# Side-chain changes in a minibinder for a host cell attachment protein

A surface that mixes charged side chains, nonpolar patches and exposed backbone poses a chemical problem: a binder must cover the nonpolar parts while compensating polar groups for the water they lose. This site on a host cell attachment protein from Alphaproteobacteria presented all three to a 71-residue helical minibinder.

Target sequence: MQIPKGATVAVLDGQKLSLFHNTGDEANPSLTAAPTPAIDTDNKSGGVGHPSSSANPADSQQDEDGFTAGIADVLNKRAIEGKLKDLIVVAAPRALGELRKHYHQKLKDVLVGELSKDLTGHTSDDIQKAIAAA

Starting binder, the first lead: PREFLEGVYRILERKVEAGGYTRAYLLNEFFDGYYPLVTALEENGEYELAEEAQRIFFALRRRLVRKIEAN

Here is the predicted structure of the unmutated complex.
């Protein structure tokens, strides 16, 4: 799959988000890291803020769902404000499934690709190659 | 997954040709057909079929956008 010029690539799991912009074009893409926004997890997954706990698997899953909902809020807001031209999301199936629950219609309008891989921590070159191979 | 997604695409293609539908409406309708399919495949561990559904959907979505822009 090709990466449109000026597209945003969001690479995430239940704990991390990395953002990239294609500062090249479709023929010669160049993924440049963009600032990672702070993700607010309070009141995202249950309507009530709570302390996270890694000792309880149910709490850990709720924390990951809250983080994913927070990512959706940031991306939705950018789409509503017209700050996303095209969006590709890269995440493992579980995180993608949770994220899709929160997509605003404006985000769906600019969502041009999804890739079901956890590529958090990978280089921009690896991410670009994985998207191209998809 | 191919036959289902291609069927939904053909319905939306006819709506483009008929006119009177916004880009946002047509793309949301297509996503709403895709989302339950890919989610069910992933929930049942059918990851290869889910990846195929993803490839087909986004390829057809690009085709639909080109059709919208040509009209």
């Amino acid at each position: 799959m090709q990466i449109p010029k000026g597209a945003t690539v969001a690479v995430l799991d239940g704990q991390k988000l990395s953002l990239f912009h294609n500062t090249g074009d479709e023929a010669n893409p160049s993924l440049t890291a963009a600032p990672t926004p702070a993700i607010d997890t309070d009141n995202k997954s249950g309507g009530v803020g709570h302390p996270s706990s890694s000792a309880n698997p149910a709490d850990s899953q709720q924390d990951e769902d809250g983080f994913t909902a927070g990512i959706a809020d940031v991306l939705n807001k950018r789409a509503i404000e017209g700050k996303l031209k095209d969006l590709i999301v890269v995440a493992a199936p579980r995180a993608l499934g949770e994220l899709r629950k929160h997509y605003h219609q404006k985000l769906k309008d600019v969502l041009v690709g999804e890739l079901s891989k956890d590529l958090t921590g990978h280089t921009s070159d690896d991410i670009q190659k994985a998207i191209a191979a998809a | 997954p191919r036959e289902f997604l291609e069927g939904v695409y053909r319905i939306l293609e006819r709506k483009v040709e008929a006119g009177g539908y916004t880009r946002a409406y047509l793309l949301n309708e297509f996503f709403d057909g895709y989302y339950p399919l890919v989610t069910a495949l992933e929930e049942n561990g059918e990851y290869e079929l889910a990846e195929e559904a993803q490839r087909i959907f986004f390829a057809l979505r690009r085709r639909l956008v080109r059709k919208i822009e040509a009209n």

Every structure and binding effect described here was predicted by computation, not measured.

## Design 1: p.Arg61Leu

Much weaker binding was computed for p.Arg61Leu, and the starting binder remained the current lead. Arg61, on binder helix 3, had hydrogen-bonded to the backbone of target Lys108, Asp109 and Leu111. The variant could not be placed reliably, but leucine's side chain donates no hydrogen bonds, which probably explained the loss.

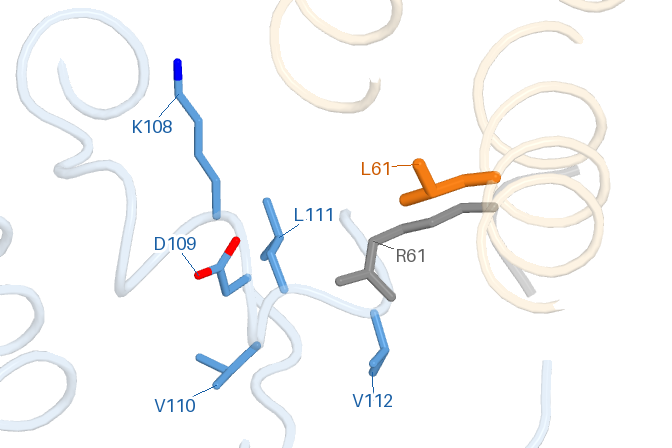
Position of p.Arg61Leu near target Lys108, Asp109 and Leu111, with the old side chain gray, the new one orange and target residues blue. Only one of the repeated predictions is pictured each time, with dashes for its possible hydrogen bonds; only those that persist from model to model count as bonds in the text.

## Design 2: p.Phe31Val and p.Tyr47Leu

Introducing p.Phe31Val and p.Tyr47Leu was predicted to weaken binding, and neither was kept. Phe31, on binder helix 2, had rested against target Arg100, Tyr103 and Lys108, and Tyr47, on helix 3, against target Pro93. No dependable complex emerged, though smaller side chains might have covered these surfaces less fully.

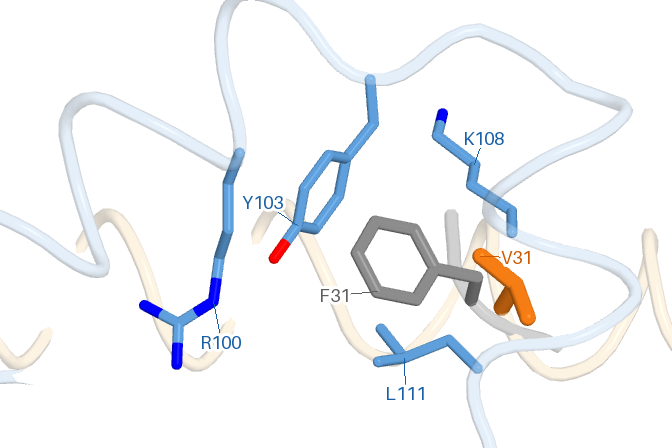
The p.Phe31Val change beside target Arg100, Tyr103 and Lys108.

## Design 3: p.Arg23Ala and p.Phe58Leu

With p.Arg23Ala and p.Phe58Leu in place, the binder was expected to bind far worse, so the current lead stood. Arg23, on binder helix 2, had formed a salt bridge and a backbone hydrogen bond with target Asp109. Phe58, on helix 3, had lain across target Leu111, Val112, Gly113 and Glu114. Losing either the charge or the ring could have mattered; the new geometry was uncertain.

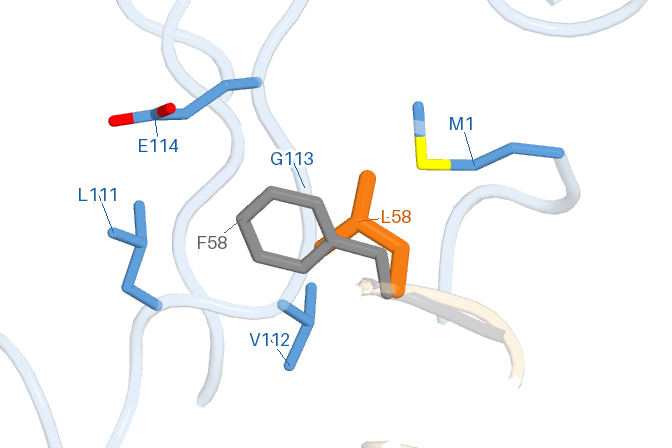
The p.Phe58Leu change, overlaid on the earlier pose, near target Leu111 to Glu114.

## Design 4: p.Gln54Tyr

Carrying p.Gln54Tyr, the binder fell below the current lead in predicted binding and was set aside. Gln54, on binder helix 3, had hydrogen-bonded to Ser116 in a target strand. A long, rigid tyrosine may have fitted poorly, although no trustworthy structure showed this.

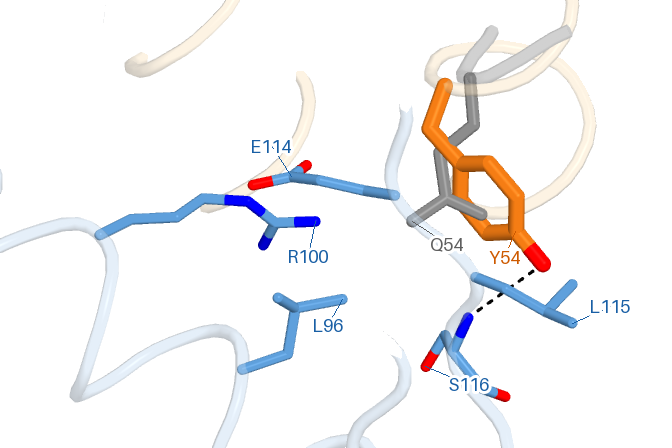
The p.Gln54Tyr change near target Glu114 and Ser116.

## Design 5: p.Val38Trp and p.Tyr47Ile

Modelled binding after p.Val38Trp and p.Tyr47Ile was greatly reduced, and both were dropped. Val38, on binder helix 2, had sat against target Arg100. Tryptophan may have crowded that residue, or isoleucine may have replaced the ring on target Pro93 poorly. The binding mode was unresolved.

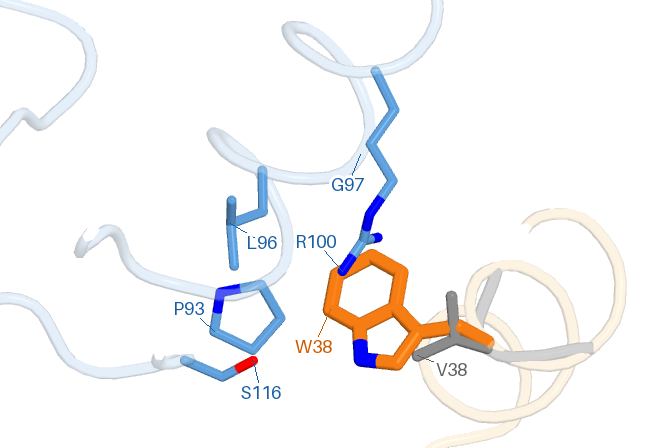
The p.Val38Trp change, overlaid on the earlier pose, near target Gly97 and Arg100.

## Design 6: p.Asn28His and p.Phe58His

Computation gave much weaker binding for p.Asn28His with p.Phe58His, leaving the current lead unchanged. Asn28, on binder helix 2, had contacted target Gln105. Histidine retained a ring at binder position 58, but a smaller, more polar one, perhaps less suited to burial. No clear placement emerged, and the two effects could not be separated.

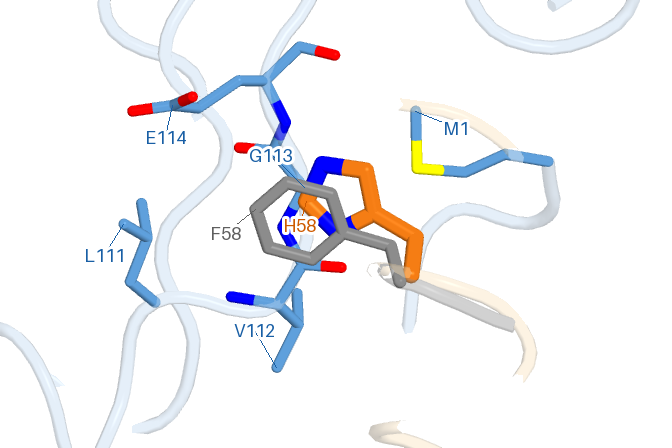
The p.Phe58His change, overlaid on the earlier pose, near target Leu111 to Glu114.

## Design 7: p.Leu27His and p.Val38Asp

When p.Leu27His and p.Val38Asp were introduced, predicted binding weakened sharply, and neither was retained. Leu27, on binder helix 2, had only grazed target Asp109. An aspartate near target Arg100 might seem attractive, but replacing a packed valine with a charge carries a desolvation cost. Without a reliable complex, that explanation remained conjecture.

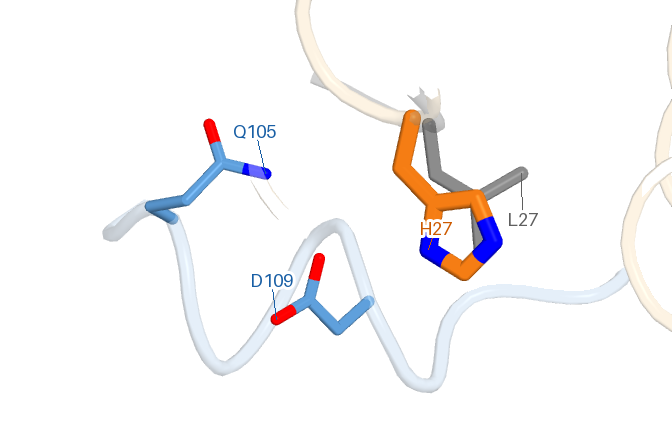
The p.Leu27His change beside target Gln105 and Asp109.

## Design 8: p.Ala24Ser and p.Tyr35Gln

With p.Ala24Ser and p.Tyr35Gln, both on helix 2, the binder was expected to bind better and became the current lead. Binder Ala24 had scarcely reached target Asp109, whereas serine hydrogen-bonded to it. Binder Gln35 preserved tyrosine's packing against target Arg100 and added a hydrogen bond to its backbone.

Nearby, binder Asn28 gained hydrogen bonds to target Asp109 and the Gln105 backbone, while binder Arg23 lost its salt bridge. The new polar network plausibly outweighed that loss, though neither change could be credited alone.

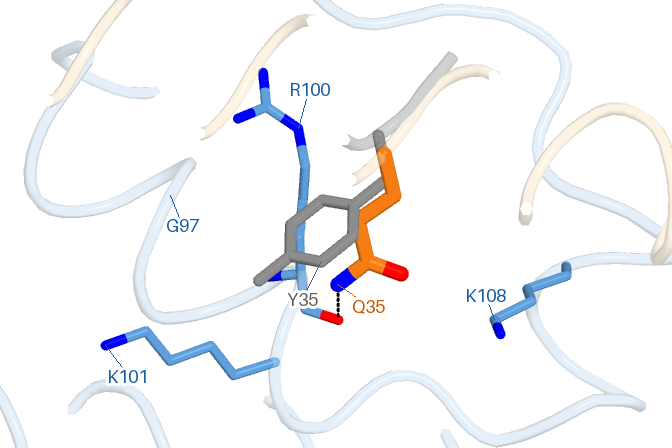
The p.Tyr35Gln change near target Arg100 and Lys101.

## Design 9: p.Glu42Val and p.Phe58Met

Carrying p.Glu42Val and p.Phe58Met, the binder was severely impaired in predicted binding, and the current lead stood. Glu42, on binder helix 2, had touched target Pro93 and formed a salt bridge with target Arg100. Valine could not pair with that charge, and flexible methionine lacked phenylalanine's flat face. Either could have contributed, but the variant's position was uncertain.

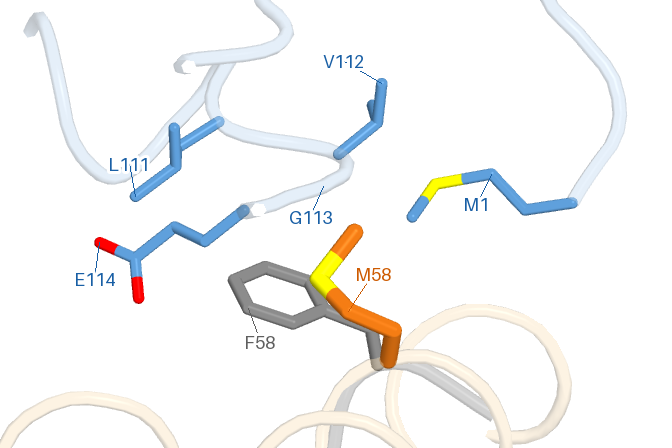
The p.Phe58Met change, overlaid on the earlier pose, near target Leu111 to Glu114.

## Design 10: p.Phe31Ile and p.Glu42Asp

Predicted binding after p.Phe31Ile and p.Glu42Asp was reduced, so both were discarded. In the current lead, Phe31 spanned target Arg100, Tyr103, Lys108 and Leu111; isoleucine reached only Lys108. Binder Asp42 kept the salt bridge but lost target Pro93. Binder Gln35 and Arg61 also lost hydrogen bonds to the backbone of target Arg100 and Lys108, respectively. Conserving hydrophobicity and charge apparently did not compensate for shorter reach.

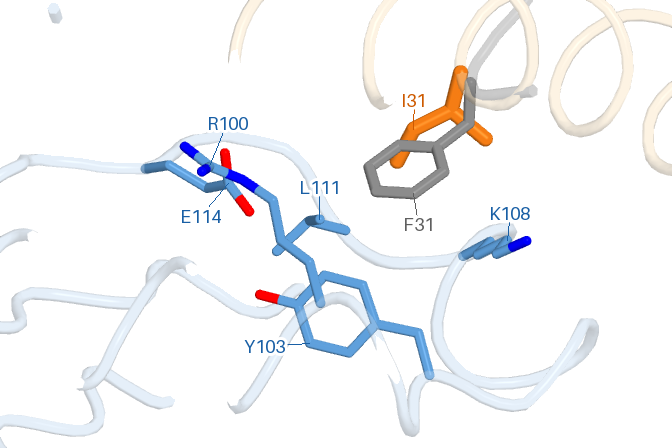
The p.Phe31Ile change among target Arg100, Tyr103, Lys108 and Leu111.

## Design 11: p.Gln35Asp and p.Gln54Asn

Weaker binding was computed for p.Gln35Asp with p.Gln54Asn, and neither was adopted. Binder Asp35 still lay against target Arg100 but lacked the backbone hydrogen bond. Binder Asn54 contacted target Glu114 instead of bonding to Ser116. Both side chains were shorter yet still polar, perhaps offering too little packing in exchange.

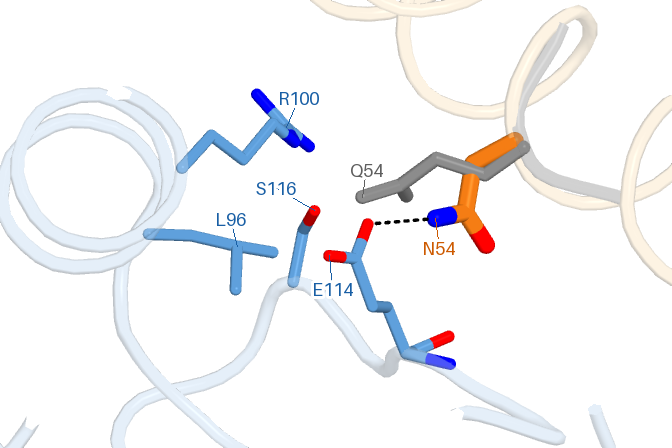
The p.Gln54Asn change near target Glu114 and Ser116.

## Design 12: p.Thr39Ile and p.Phe58His

Introducing p.Thr39Ile and p.Phe58His was predicted to weaken binding greatly, and the current lead stayed. Thr39, on binder helix 2, had made only marginal contact with target Arg100. Suspicion therefore fell on losing the well-packed binder Phe58, although histidine was never tested alone and no convincing complex was obtained.

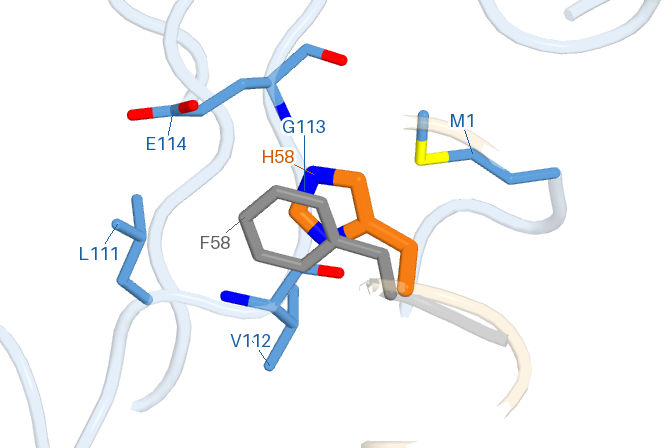
The p.Phe58His change, overlaid on the earlier pose, near target Met1 and Leu111 to Glu114.

## Design 13: p.Val38Ala and p.Glu51Asp

With p.Val38Ala and p.Glu51Asp in place, the binder was expected to bind worse and was not kept. Binder Ala38 hardly reached target Arg100, while position 51, on helix 3, only brushed target Ser116 before and after. Binder Phe31 also lost its packing with target Arg100, Gln35 its bond to that backbone, and Tyr47 its contact with target Pro93. Valine may thus have helped seat its neighbours.

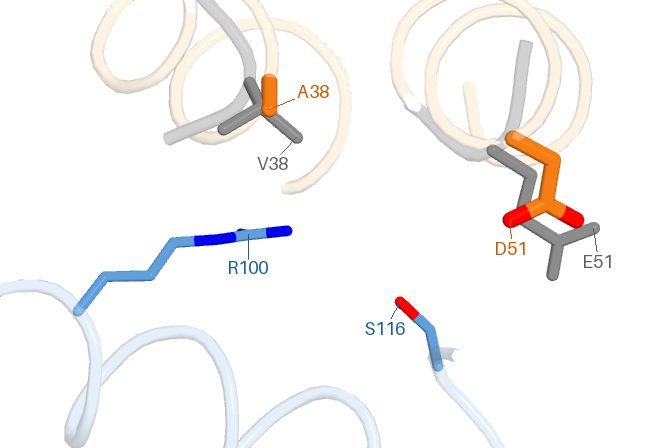
The p.Val38Ala and p.Glu51Asp changes with target Arg100 and Ser116.

## Design 14: p.Gln54Ile

Carrying p.Gln54Ile, the binder surpassed the current lead in predicted binding and replaced it. The hydrogen bond to target Ser116 gave way to packing against target Glu114. An exposed hydrogen bond can be worth little because water competes for it, and even glutamate offers nonpolar carbons. Compact, hydrophobic isoleucine probably used that surface better than polar asparagine or bulky tyrosine.

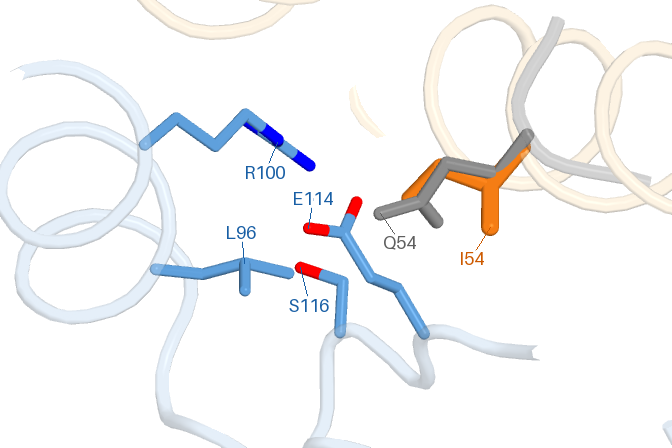
The p.Gln54Ile change near target Leu96, Glu114 and Ser116.

## Design 15: p.Asn28Arg and p.Tyr34Lys

Modelled binding after p.Asn28Arg and p.Tyr34Lys was much reduced, and both were dropped. Binder Asn28 had fitted against target Gln105 and Lys108 while hydrogen-bonding to Asp109. Tyr34, also on binder helix 2, had hydrogen-bonded to target Glu114. Long cationic side chains may have disrupted this geometry despite the nearby acids, but their arrangement could not be established.

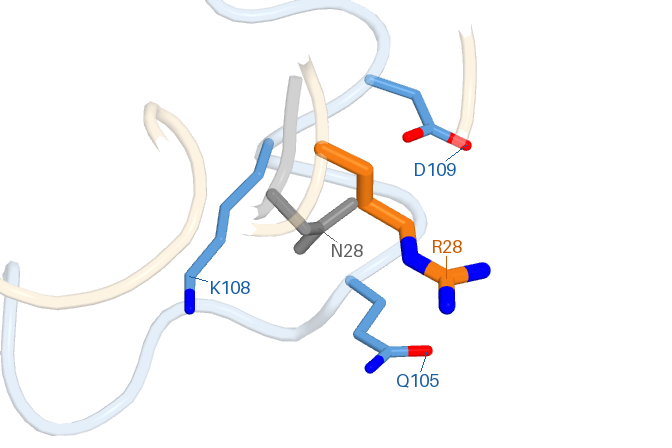
The p.Asn28Arg change, overlaid on the earlier pose, near target Gln105, Lys108 and Asp109.

## Design 16: p.Glu42Lys

Far weaker binding was computed for p.Glu42Lys, so the current lead remained. The change put a positive charge where binder Glu42 had paired with target Arg100. Repulsion probably replaced attraction, although no reliable structure was available.

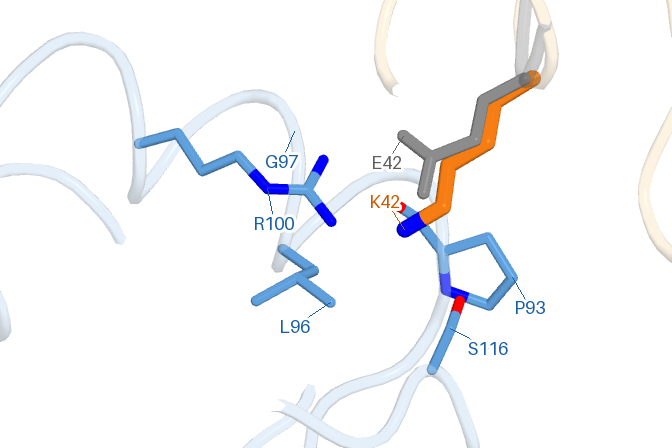
The p.Glu42Lys change, overlaid on the earlier pose, near target Pro93 and Arg100.

## Design 17: p.Tyr25Glu and p.Gln35Glu

When p.Tyr25Glu and p.Gln35Glu were introduced, predicted binding improved, and both entered the current lead. Position 25, on binder helix 2, had no persistent target contact in either form. Binder Glu35 stayed against target Arg100 but lost the backbone hydrogen bond. Elsewhere, binder Ser24 gained a hydrogen bond to target Gln105, and binder Glu42 regained contact with target Pro93.

Contacts at the changed positions did not explain the gain. Added negative charge may have complemented the target's basic residues, with glutamate retaining a reach that aspartate had lacked.

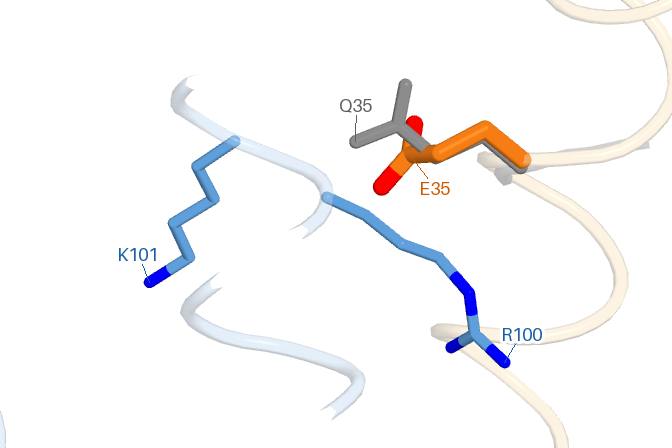
The p.Gln35Glu change beside target Arg100 and Lys101.

## Design 18: p.Phe58Arg

With p.Phe58Arg in place, the binder was expected to bind worse, and phenylalanine was retained. Arginine left the target's Leu111 to Glu114 stretch for Met1 and Ala134, hydrogen-bonding to the latter's backbone. Binder Leu27 and Arg61 gained packing with target Asp109 and Leu111, respectively, while binder Ser24 lost its bond to target Gln105. The new contacts apparently could not replace the ring.

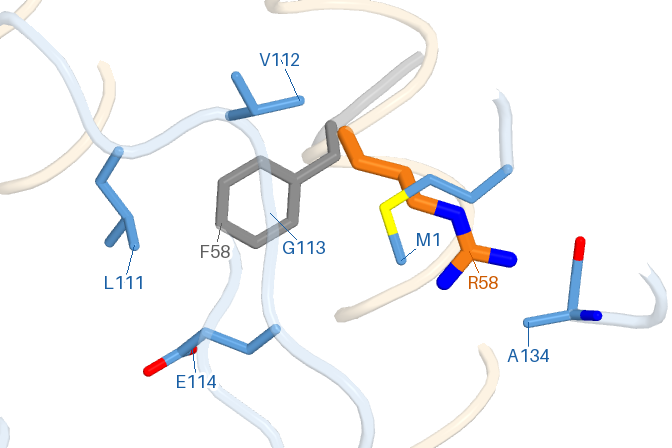
The p.Phe58Arg change with target Met1, Leu111 to Glu114, and Ala134.

## The combination of p.Ala24Ser, p.Tyr25Glu, p.Tyr35Glu and p.Gln54Ile

Design 17 was the best overall, with a confidently modelled interface and far better predicted binding than the starting binder.

Final sequence: PREFLEGVYRILERKVEAGGYTRSELLNEFFDGYEPLVTALEENGEYELAEEAIRIFFALRRRLVRKIEAN

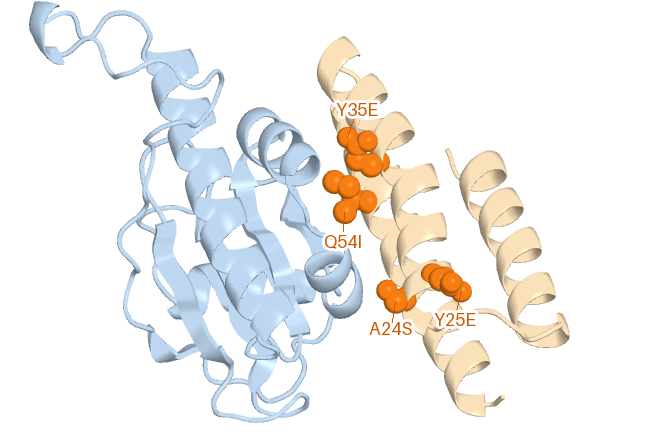
The whole final complex, with the target pale blue, the binder pale orange and side chains differing from the start as orange spheres.

The predictions favored a binder with phenylalanines at 31 and 58 for broad packing, Arg61 to bond to the target backbone, and compact, nonpolar Ile54 against target Glu114. Around target Arg100, they favored binder Val38 and glutamates at 35 and 42; near target Gln105 and Asp109, small hydrogen-bonding residues at binder positions 24 and 28. Binder Asp32, Tyr34 and Tyr47 completed the interface at target Lys108, Glu114 and Pro93, respectively.

Although many changes were tested only in pairs, the predictions argued against replacing the binder's Arg61 or its rings at 31, 34, 47 and 58, resizing or charging Val38, placing tyrosine at 54, or reversing the charge at 42.